Mutating an antibody Fv against human DnaJ homolog subfamily C member 16

The target is the thioredoxin domain of human DnaJ homolog subfamily C member 16.

Target sequence: FYFDESFFHFPFNSERRDSIDEKYLLHFSHYVNEVVPDSFKKPYLIKITSDWCFSCIHIEPVWKEVIQELEELGVGIGVVHAGYERRLAHHLGAHSTPSILGIINGKISFFHNAVVRENLRQFVESLLP

Starting Fv, with the heavy chain (HC) and light chain (LC) each numbered sequentially: VH: QVQLVQSGAEVKKPGASVKVSCKASGYTFTYHVLNWMRQAPGQGLEWMGWINPYYGRTKYADKFQGRVTFTLDTSISTAYMELSRLRSDDTAVYYCARLLLDDEDLSDYWGQGTLVTVSS VL: DVVMTQSPLSLPVTLGQPASISCRSSQSVDENDFLTMLHWYLQKPGQSPQLLIYKISNRASGVPDRFSGSGSGTDFTLKISRVEAEDVGVYYCMQAEDETLTFGQGTKLEIK

Predicted structure:
Amino acid sequence: FYFDESFFHFPFNSERRDSIDEKYLLHFSHYVNEVVPDSFKKPYLIKITSDWCFSCIHIEPVWKEVIQELEELGVGIGVVHAGYERRLAHHLGAHSTPSILGIINGKISFFHNAVVRENLRQFVESLLP
Amino acid sequence: QVQLVQSGAEVKKPGASVKVSCKASGYTFTYHVLNWMRQAPGQGLEWMGWINPYYGRTKYADKFQGRVTFTLDTSISTAYMELSRLRSDDTAVYYCARLLLDDEDLSDYWGQGTLVTVSS
Amino acid sequence: DVVMTQSPLSLPVTLGQPASISCRSSQSVDENDFLTMLHWYLQKPGQSPQLLIYKISNRASGVPDRFSGSGSGTDFTLKISRVEAEDVGVYYCMQAEDETLTFGQGTKLEIK
Repeated sequence: FYFDESFFHFPFNSERRDSIDEKYLLHFSHYVNEVVPDSFKKPYLIKITSDWCFSCIHIEPVWKEVIQELEELGVGIGVVHAGYERRLAHHLGAHSTPSILGIINGKISFFHNAVVRENLRQFVESLLP
Repeated sequence: QVQLVQSGAEVKKPGASVKVSCKASGYTFTYHVLNWMRQAPGQGLEWMGWINPYYGRTKYADKFQGRVTFTLDTSISTAYMELSRLRSDDTAVYYCARLLLDDEDLSDYWGQGTLVTVSS
Repeated sequence: DVVMTQSPLSLPVTLGQPASISCRSSQSVDENDFLTMLHWYLQKPGQSPQLLIYKISNRASGVPDRFSGSGSGTDFTLKISRVEAEDVGVYYCMQAEDETLTFGQGTKLEIK
């Protein structure tokens, strides 16, 4: 794989809304060079999302609330935008959006429950040794 | 019942700008992307771009990059398309649409169209 | 950039006879790729476009079963089993790819 710089210039609207948090956005190179190695020290929770996705918008409030708590507990957070990072989304095994997965020690596990606070916390706990 | 109602026809001179409105009703405005298309007289459909009302994120077709701006007023469930530096070949009917692009979408919804005429 | 090529561009048809419209894309449509879609639209005279077929072969709500869509890879076909007077208009294929849309040139169906 090689780095695709076409997504570096993601347009930013002057009327900001709470959105996919740009500080968590992953490019393929960031995933390979930083997230995967760091997953040997801490679990990562990653959401794969897109702008045409109704369900992605519906879960956004719960997601934002939960990742604040998990980050304080030392969980790494990532967001993959499938429209910009198609290759990374496919590499991670996504077949739809939203998809939520955990990574620990380089091993990917998919979340399959309803996107609510309790289920996401239980999922992350299940990743811990 | 989903509806998209656009502003009325406009006549502009070359070099001016036009701003077309699209008022949505019958659904949660912030949950669906709105696409903008145009159609010159006797010509085919042309995609201009989309706006995501939840995030305020936009994508513009390359042809219109730098001349088109999509904006919102979510308090009145309204999207706007502004096209600047108008030329005579910008004469077209402009459409907003909520297209079937997600697994949960059941249908398309198109505005009635807004004729913009650019003439000296 | 995706290029969509329709054939024919003009299609005169006798009432009650079948019609077939082809659409070729420069970019393959993978049915298992959720980021890529192929739709068909009809624009009747004086009206906004309306969705006929979504995701290659699924009829939109209210579309008669005489309309069918098929195809794979880069080649797609819309068929009308028996053309009726209300089918007059311009037919468009459209591909959605990586959150970008591209329409074909259109096929004008007329009754001869």

All structures and binding effects here are computed rather than measured, so they may be mistaken.

1. LC L38F changes a CDR-L1 leucine that has no stable contact with the target. Predicted affinity edges up slightly, and this mutant becomes the reference, the design on which the next mutation is made and judged. The phenylalanine does not engage the target either, while HC Y55 loses contact with target I20 and LC M37 with target W52. The larger ring may help support its loop, but the contacts do not explain the gain.

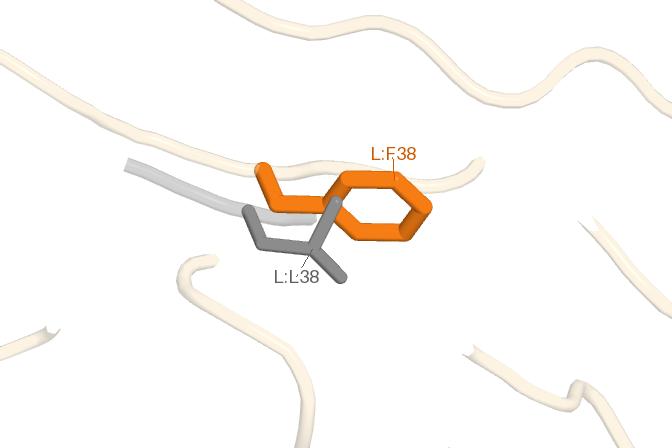
LC L38F, with the old side chain gray and the new one orange; target residues, blue in close-ups, are too distant to be drawn here. Throughout, dashed lines are the polar contacts of just the one model drawn; only those that persist from model to model count as bonds in the text.

2. LC T36M replaces a CDR-L1 threonine that hydrogen bonds to target R86. The change seems to help predicted binding, so it joins LC L38F in the reference. Methionine gives up the hydrogen bond and only grazes target R86, but neighboring LC M37 settles back against target W52. That recovered nonpolar contact may be worth more than the polar one.

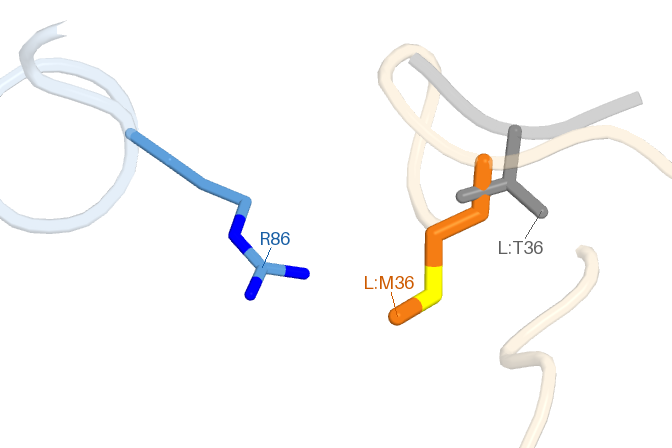
LC T36M beside target R86.

3. LC D98G removes a CDR-L3 aspartate that lies against target R86 and forms a salt bridge with it. With glycine, predicted binding comes out weaker than for the reference, so the aspartate stays. Glycine merely brushes target G83 and R86, and the hydrogen bond from LC D33 to target H90 also goes. The likely cost is the lost charge pair, perhaps along with a floppier loop.

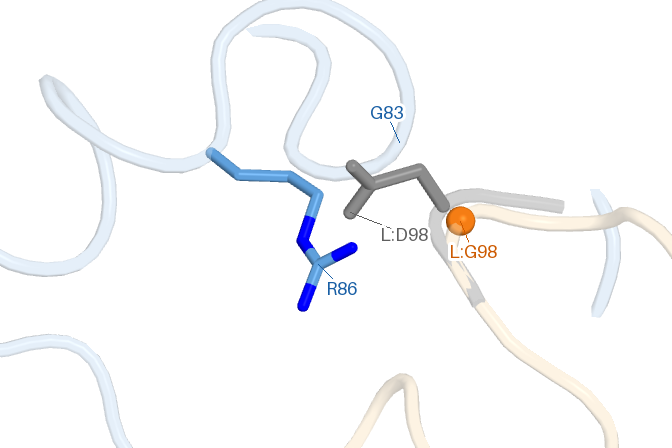
LC D98G with target G83 and R86.

4. HC E104F swaps out a CDR-H3 glutamate that rests on target F54. The affinity prediction goes down, and the mutation is dropped. The new ring still meets target F54, while contacts from HC N52 to target D51 and from HC K59 to target Y84 loosen. Pairing aromatic rings often looks attractive, but here the added bulk may disturb the fit elsewhere.

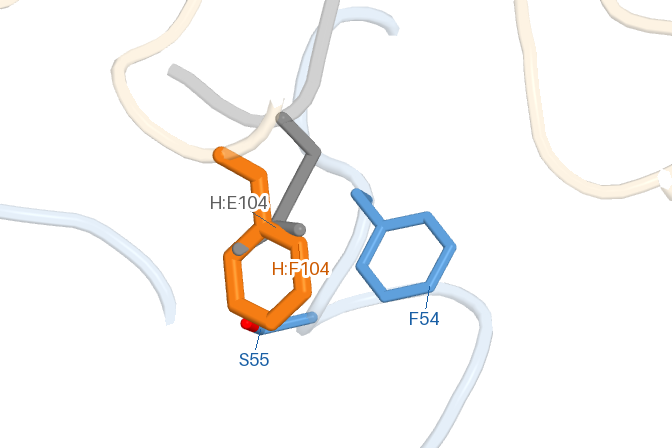
HC E104F with target F54 and S55.

5. LC E99L replaces a CDR-L3 glutamate that touches target D51, W52 and G83 and hydrogen bonds to the backbone of the first two, at the price of sitting near the like charge of target D51. The change seems to do little to predicted binding and is not kept. Leucine lies against target H81, G83 and Y84 instead. Relief from repulsion and the new packing may roughly offset the lost hydrogen bonds.

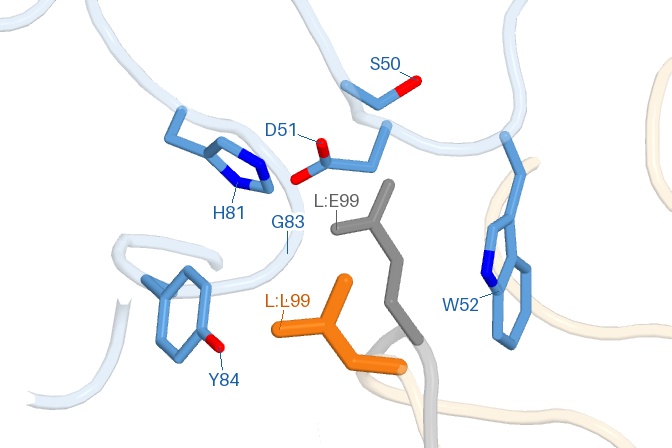
LC E99L among target S50, D51, W52, H81, G83 and Y84.

6. LC F34S shrinks a CDR-L1 ring that spreads over target A82, H90 and A94 through T97. With serine, modelled binding comes out about equal to the reference, which stands. Serine touches target S96 and hydrogen bonds to the backbone of target H95 through both its main chain and its side chain. These bonds plausibly make up for the smaller contact surface and for a lost salt bridge from LC D33 to target R86.

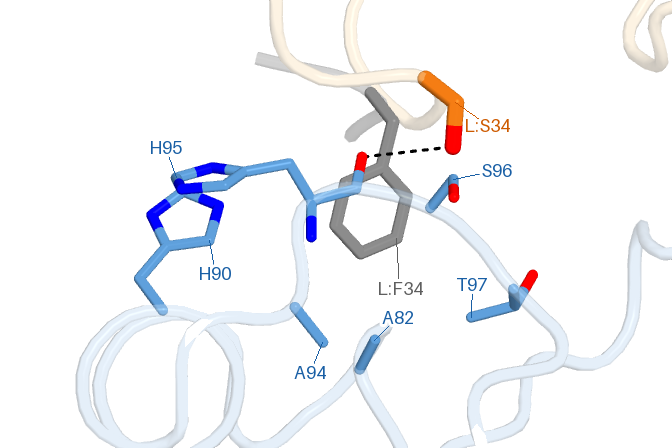
LC F34S with target A82, H90 and A94 through T97.

7. HC L106D puts an acid in place of a CDR-H3 leucine that makes no lasting target contact. Predicted affinity goes up, and this mutant becomes the reference. The aspartate also stays clear of the target, and HC K59 eases away from target Y84, so direct contacts do not account for the result. An effect on the shape or solvation of CDR-H3 is one possibility.

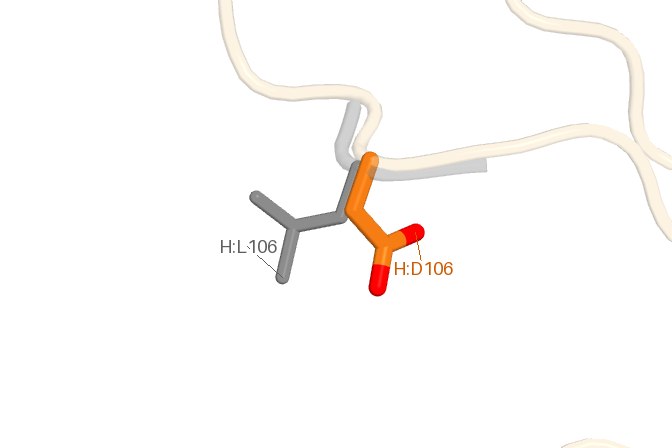
HC L106D, with no target residue near enough to draw.

8. LC D98G is now made in the background carrying HC L106D, where the aspartate still leans on target R86 and pairs with its charge. The change seems to hurt predicted binding slightly and is left out. Glycine again barely reaches target G83 and R86, and LC D33 again loses its hydrogen bond to target H90. A penalty in both backgrounds suggests that the aspartate is useful.

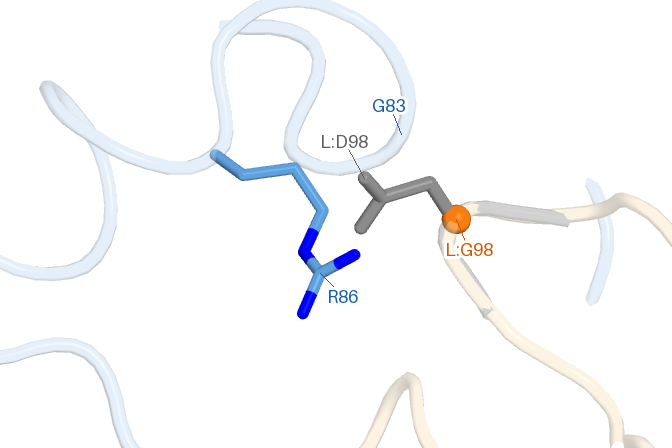
LC D98G near target G83 and R86, with the old binder laid onto the new pose.

9. HC K59Y replaces a CDR-H2 lysine that only skims target G83 and Y84. With tyrosine, computed binding comes out level with the reference, so lysine is retained. The ring finds no steady partner on the target, and the other contacts hold. The positive charge at this peripheral position therefore looks dispensable.

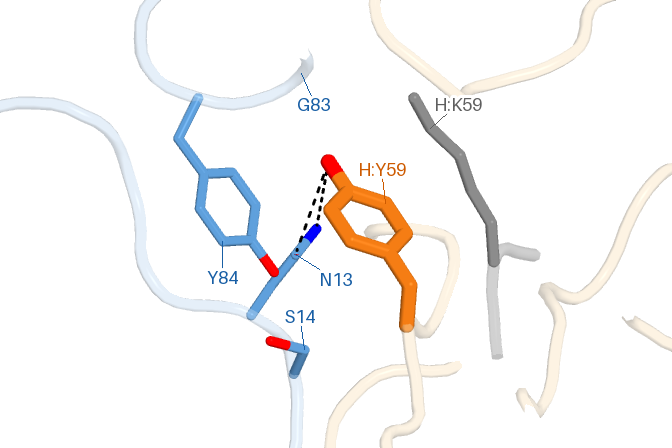
HC K59Y with target N13, S14, G83 and Y84.

10. HC Y31T trims a CDR-H1 tyrosine that covers the helical target residues F54 and I57. The affinity prediction is flat, and the reference is unchanged. Threonine keeps the contact with target F54 but not I57, while HC T58 and Y60 pick up target H9. Either the ring's extra reach matters little or the new contacts compensate.

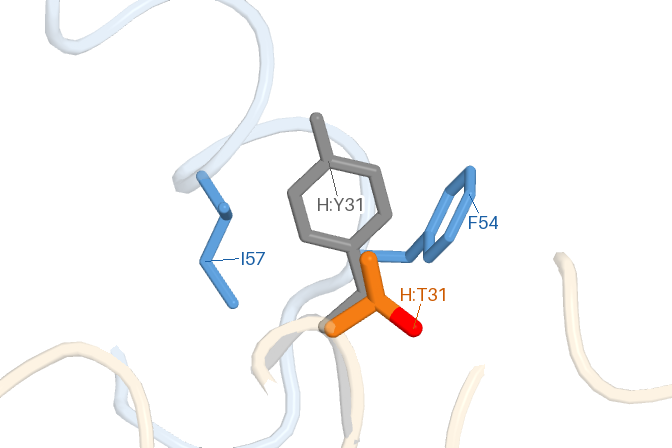
HC Y31T near target F54 and I57, with the old binder laid onto the new pose.

11. LC M36Q revisits the methionine introduced earlier, which lightly touches target R86. The change seems to make no real difference to predicted binding, so methionine stays. Glutamine makes the same marginal contact, while HC Y54 and Y55 let go of target E60 and HC T28 gains target E5. Since a polar side chain serves about as well, the advantage over threonine may come from a longer shape without beta branching.

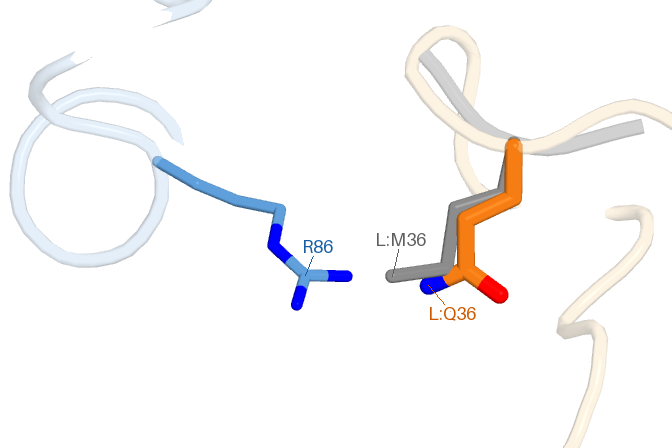
LC M36Q beside target R86.

12. HC W50K exchanges a CDR-H2 tryptophan that presses against target D51 and W52. With lysine, predicted binding comes out weaker than for the reference, and the mutant is set aside. Lysine touches target W52 but forms no salt bridge with target D51. The Fv shifts, HC N52 loses a hydrogen bond to target D51, and HC L101 and D102 leave target W52. The broad, rigid indole probably braces this patch in a way a flexible chain cannot.

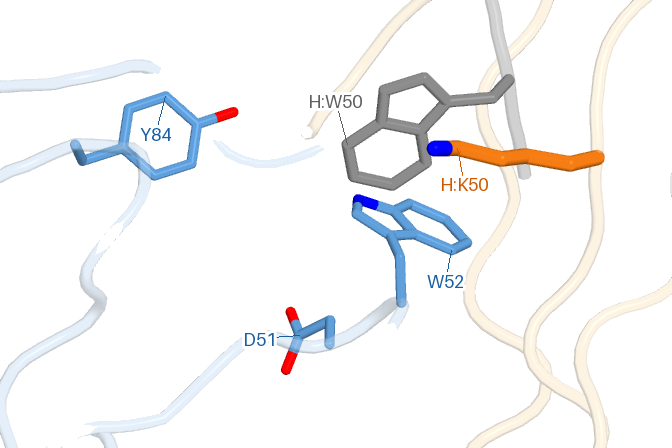
HC W50K with target D51, W52 and Y84.

13. LC F34H alters the CDR-L1 ring that currently contacts target A82, H95, S96 and T97. Predicted affinity holds about steady, and phenylalanine remains. Like serine, histidine touches target S96 and makes a main-chain hydrogen bond with target H95, while LC D33 loses its salt bridge to target R86. This target loop appears to accept either broad nonpolar coverage or backbone pairing.

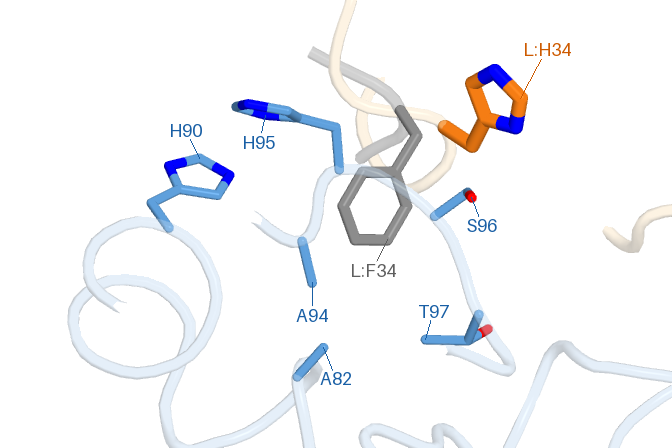
LC F34H with target A82, H90 and A94 through T97.

14. HC E104S shortens the CDR-H3 glutamate lying against target F54. The change seems neutral for modelled binding and is not carried forward. Serine maintains that contact, although HC D102 slips off target C53. Because the charge can go without a clear penalty, the earlier result with phenylalanine more likely reflects its bulk or hydrophobicity.

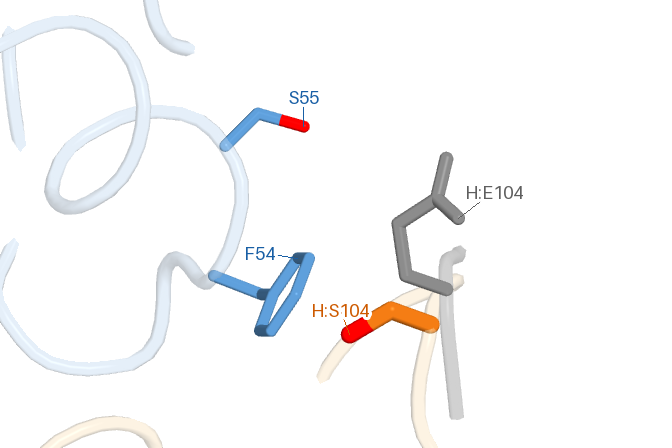
HC E104S with target F54 and S55.

15. HC R57Y replaces the CDR-H2 arginine that sits against target D51 in a salt bridge. With tyrosine, predicted binding comes out far weaker than for the reference, so arginine stays. The binding pose moves, and tyrosine meets target R17 and S19, hydrogen bonding to the latter's backbone. HC N52 loses a hydrogen bond to target D51, and HC D102 parts from target W52 and C53. The salt bridge probably helps hold the heavy chain in register.

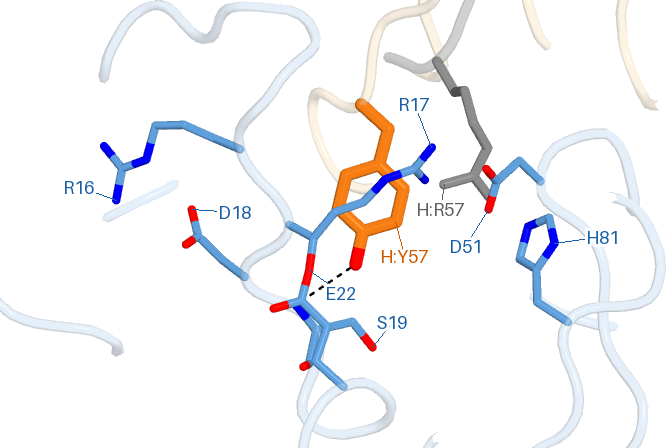
HC R57Y with target R16 through S19, E22, D51 and H81.

16. HC Y54F removes the hydroxyl from a CDR-H2 tyrosine that lies along target I57 and E60. The affinity prediction barely moves, and tyrosine is kept. Phenylalanine preserves these contacts, suggesting that the ring does the work against this helix. Next door, HC Y55 trades its hold on target E60 for backbone hydrogen bonds with target D18 and S19.

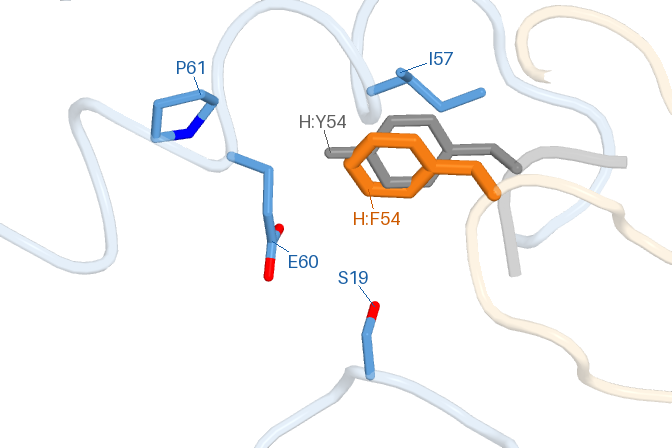
HC Y54F with target S19, I57, E60 and P61.

17. HC K59L returns to the lysine at the fringe of target G83 and Y84. The change seems to hurt predicted binding and is discarded. Leucine has no persistent target contact, and LC D33 loses its hydrogen bond to target H90. Tyrosine also lacks the charge and the contact yet is tolerated, so neither loss explains this result. Leucine may simply suit the local antibody structure less well.

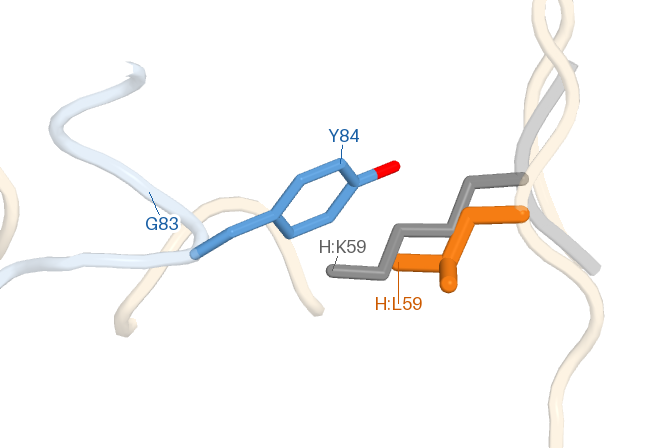
HC K59L with target G83 and Y84.

18. LC D98H substitutes the CDR-L3 aspartate that nestles against target R86 in a salt bridge. Predicted affinity drops sharply, and the reference stands. Histidine still touches target R86 and hydrogen bonds to it, but the salt bridge is gone, as are the contacts from LC L35 to target R86 and LC D33 to target H90. Together with the glycine mutants, this points to a need for negative charge, with histidine's bulk perhaps adding to the cost.

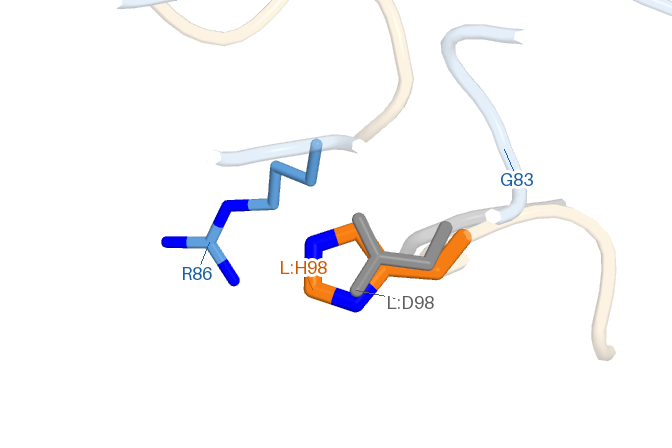
LC D98H with target G83 and R86.

19. LC E99M replaces the glutamate that contacts target D51, W52 and G83, hydrogen bonding to the target backbone close to a like charge. The affinity prediction stays flat, and the mutation is not adopted. Methionine touches the same residues without the hydrogen bonds or the repulsion, and LC M37 loses target W52. As with leucine, the gains and losses probably cancel.

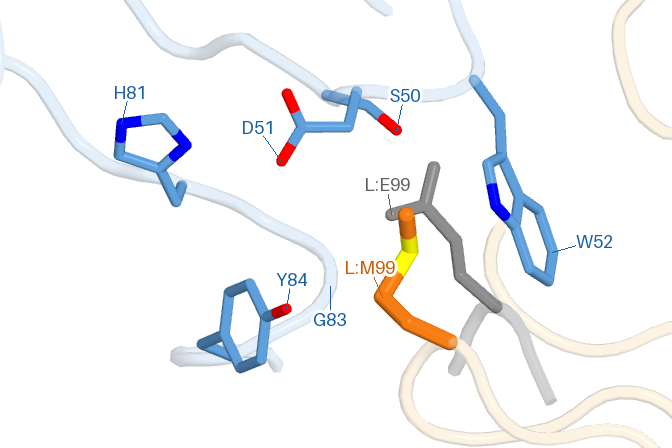
LC E99M among target S50, D51, W52, H81, G83 and Y84.

The best design overall is mutant 7, which carries LC L38F, LC T36M and HC L106D. It is predicted to bind far better than the starting Fv, and its interface is modelled with confidence.

Final sequence: VH: QVQLVQSGAEVKKPGASVKVSCKASGYTFTYHVLNWMRQAPGQGLEWMGWINPYYGRTKYADKFQGRVTFTLDTSISTAYMELSRLRSDDTAVYYCARLLLDDEDDSDYWGQGTLVTVSS VL: DVVMTQSPLSLPVTLGQPASISCRSSQSVDENDFLMMFHWYLQKPGQSPQLLIYKISNRASGVPDRFSGSGSGTDFTLKISRVEAEDVGVYYCMQAEDETLTFGQGTKLEIK

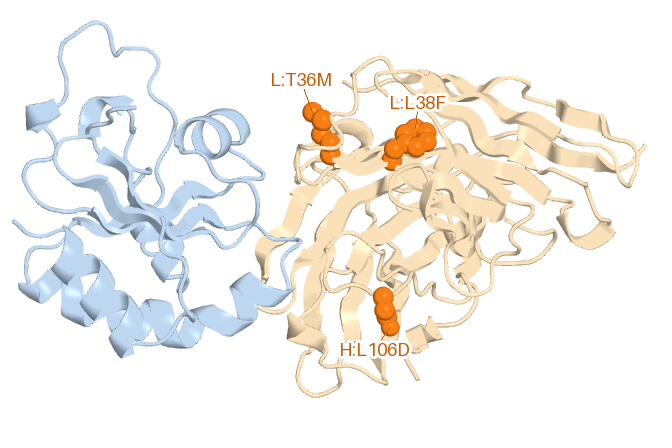
The whole final complex, with the target pale blue, the Fv pale orange and the side chains that differ from the start shown as orange spheres.

So what does this target want? The predictions favor opposite charges facing target D51 and R86: arginine at HC 57 for the former and aspartate at LC 98 for the latter. HC N52 adds hydrogen bonding at target D51, while LC D33 and E97 add negative charge around target R86. The predictions also favor tryptophan at HC 50, part of a largely nonpolar cradle for target W52 that includes HC V33 and L101 and LC M37, A96 and L101. These supporting residues are never mutated, so their roles rest on the modelled contacts alone.

Other contacts are more forgiving. Predicted binding is similar with either tyrosine or phenylalanine at HC 54, and it tolerates threonine at HC 31, serine at HC 104, serine or histidine at LC 34, and leucine or methionine at LC 99. The predicted gains come from loop positions with little or no target contact: an aromatic ring at LC 38, a long flexible side chain at LC 36 and an aspartate at HC 106. The predictions argue against giving up the salt bridge at HC 57 or LC 98, putting lysine at HC 50, or adding hydrophobicity through phenylalanine at HC 104 or leucine at HC 59.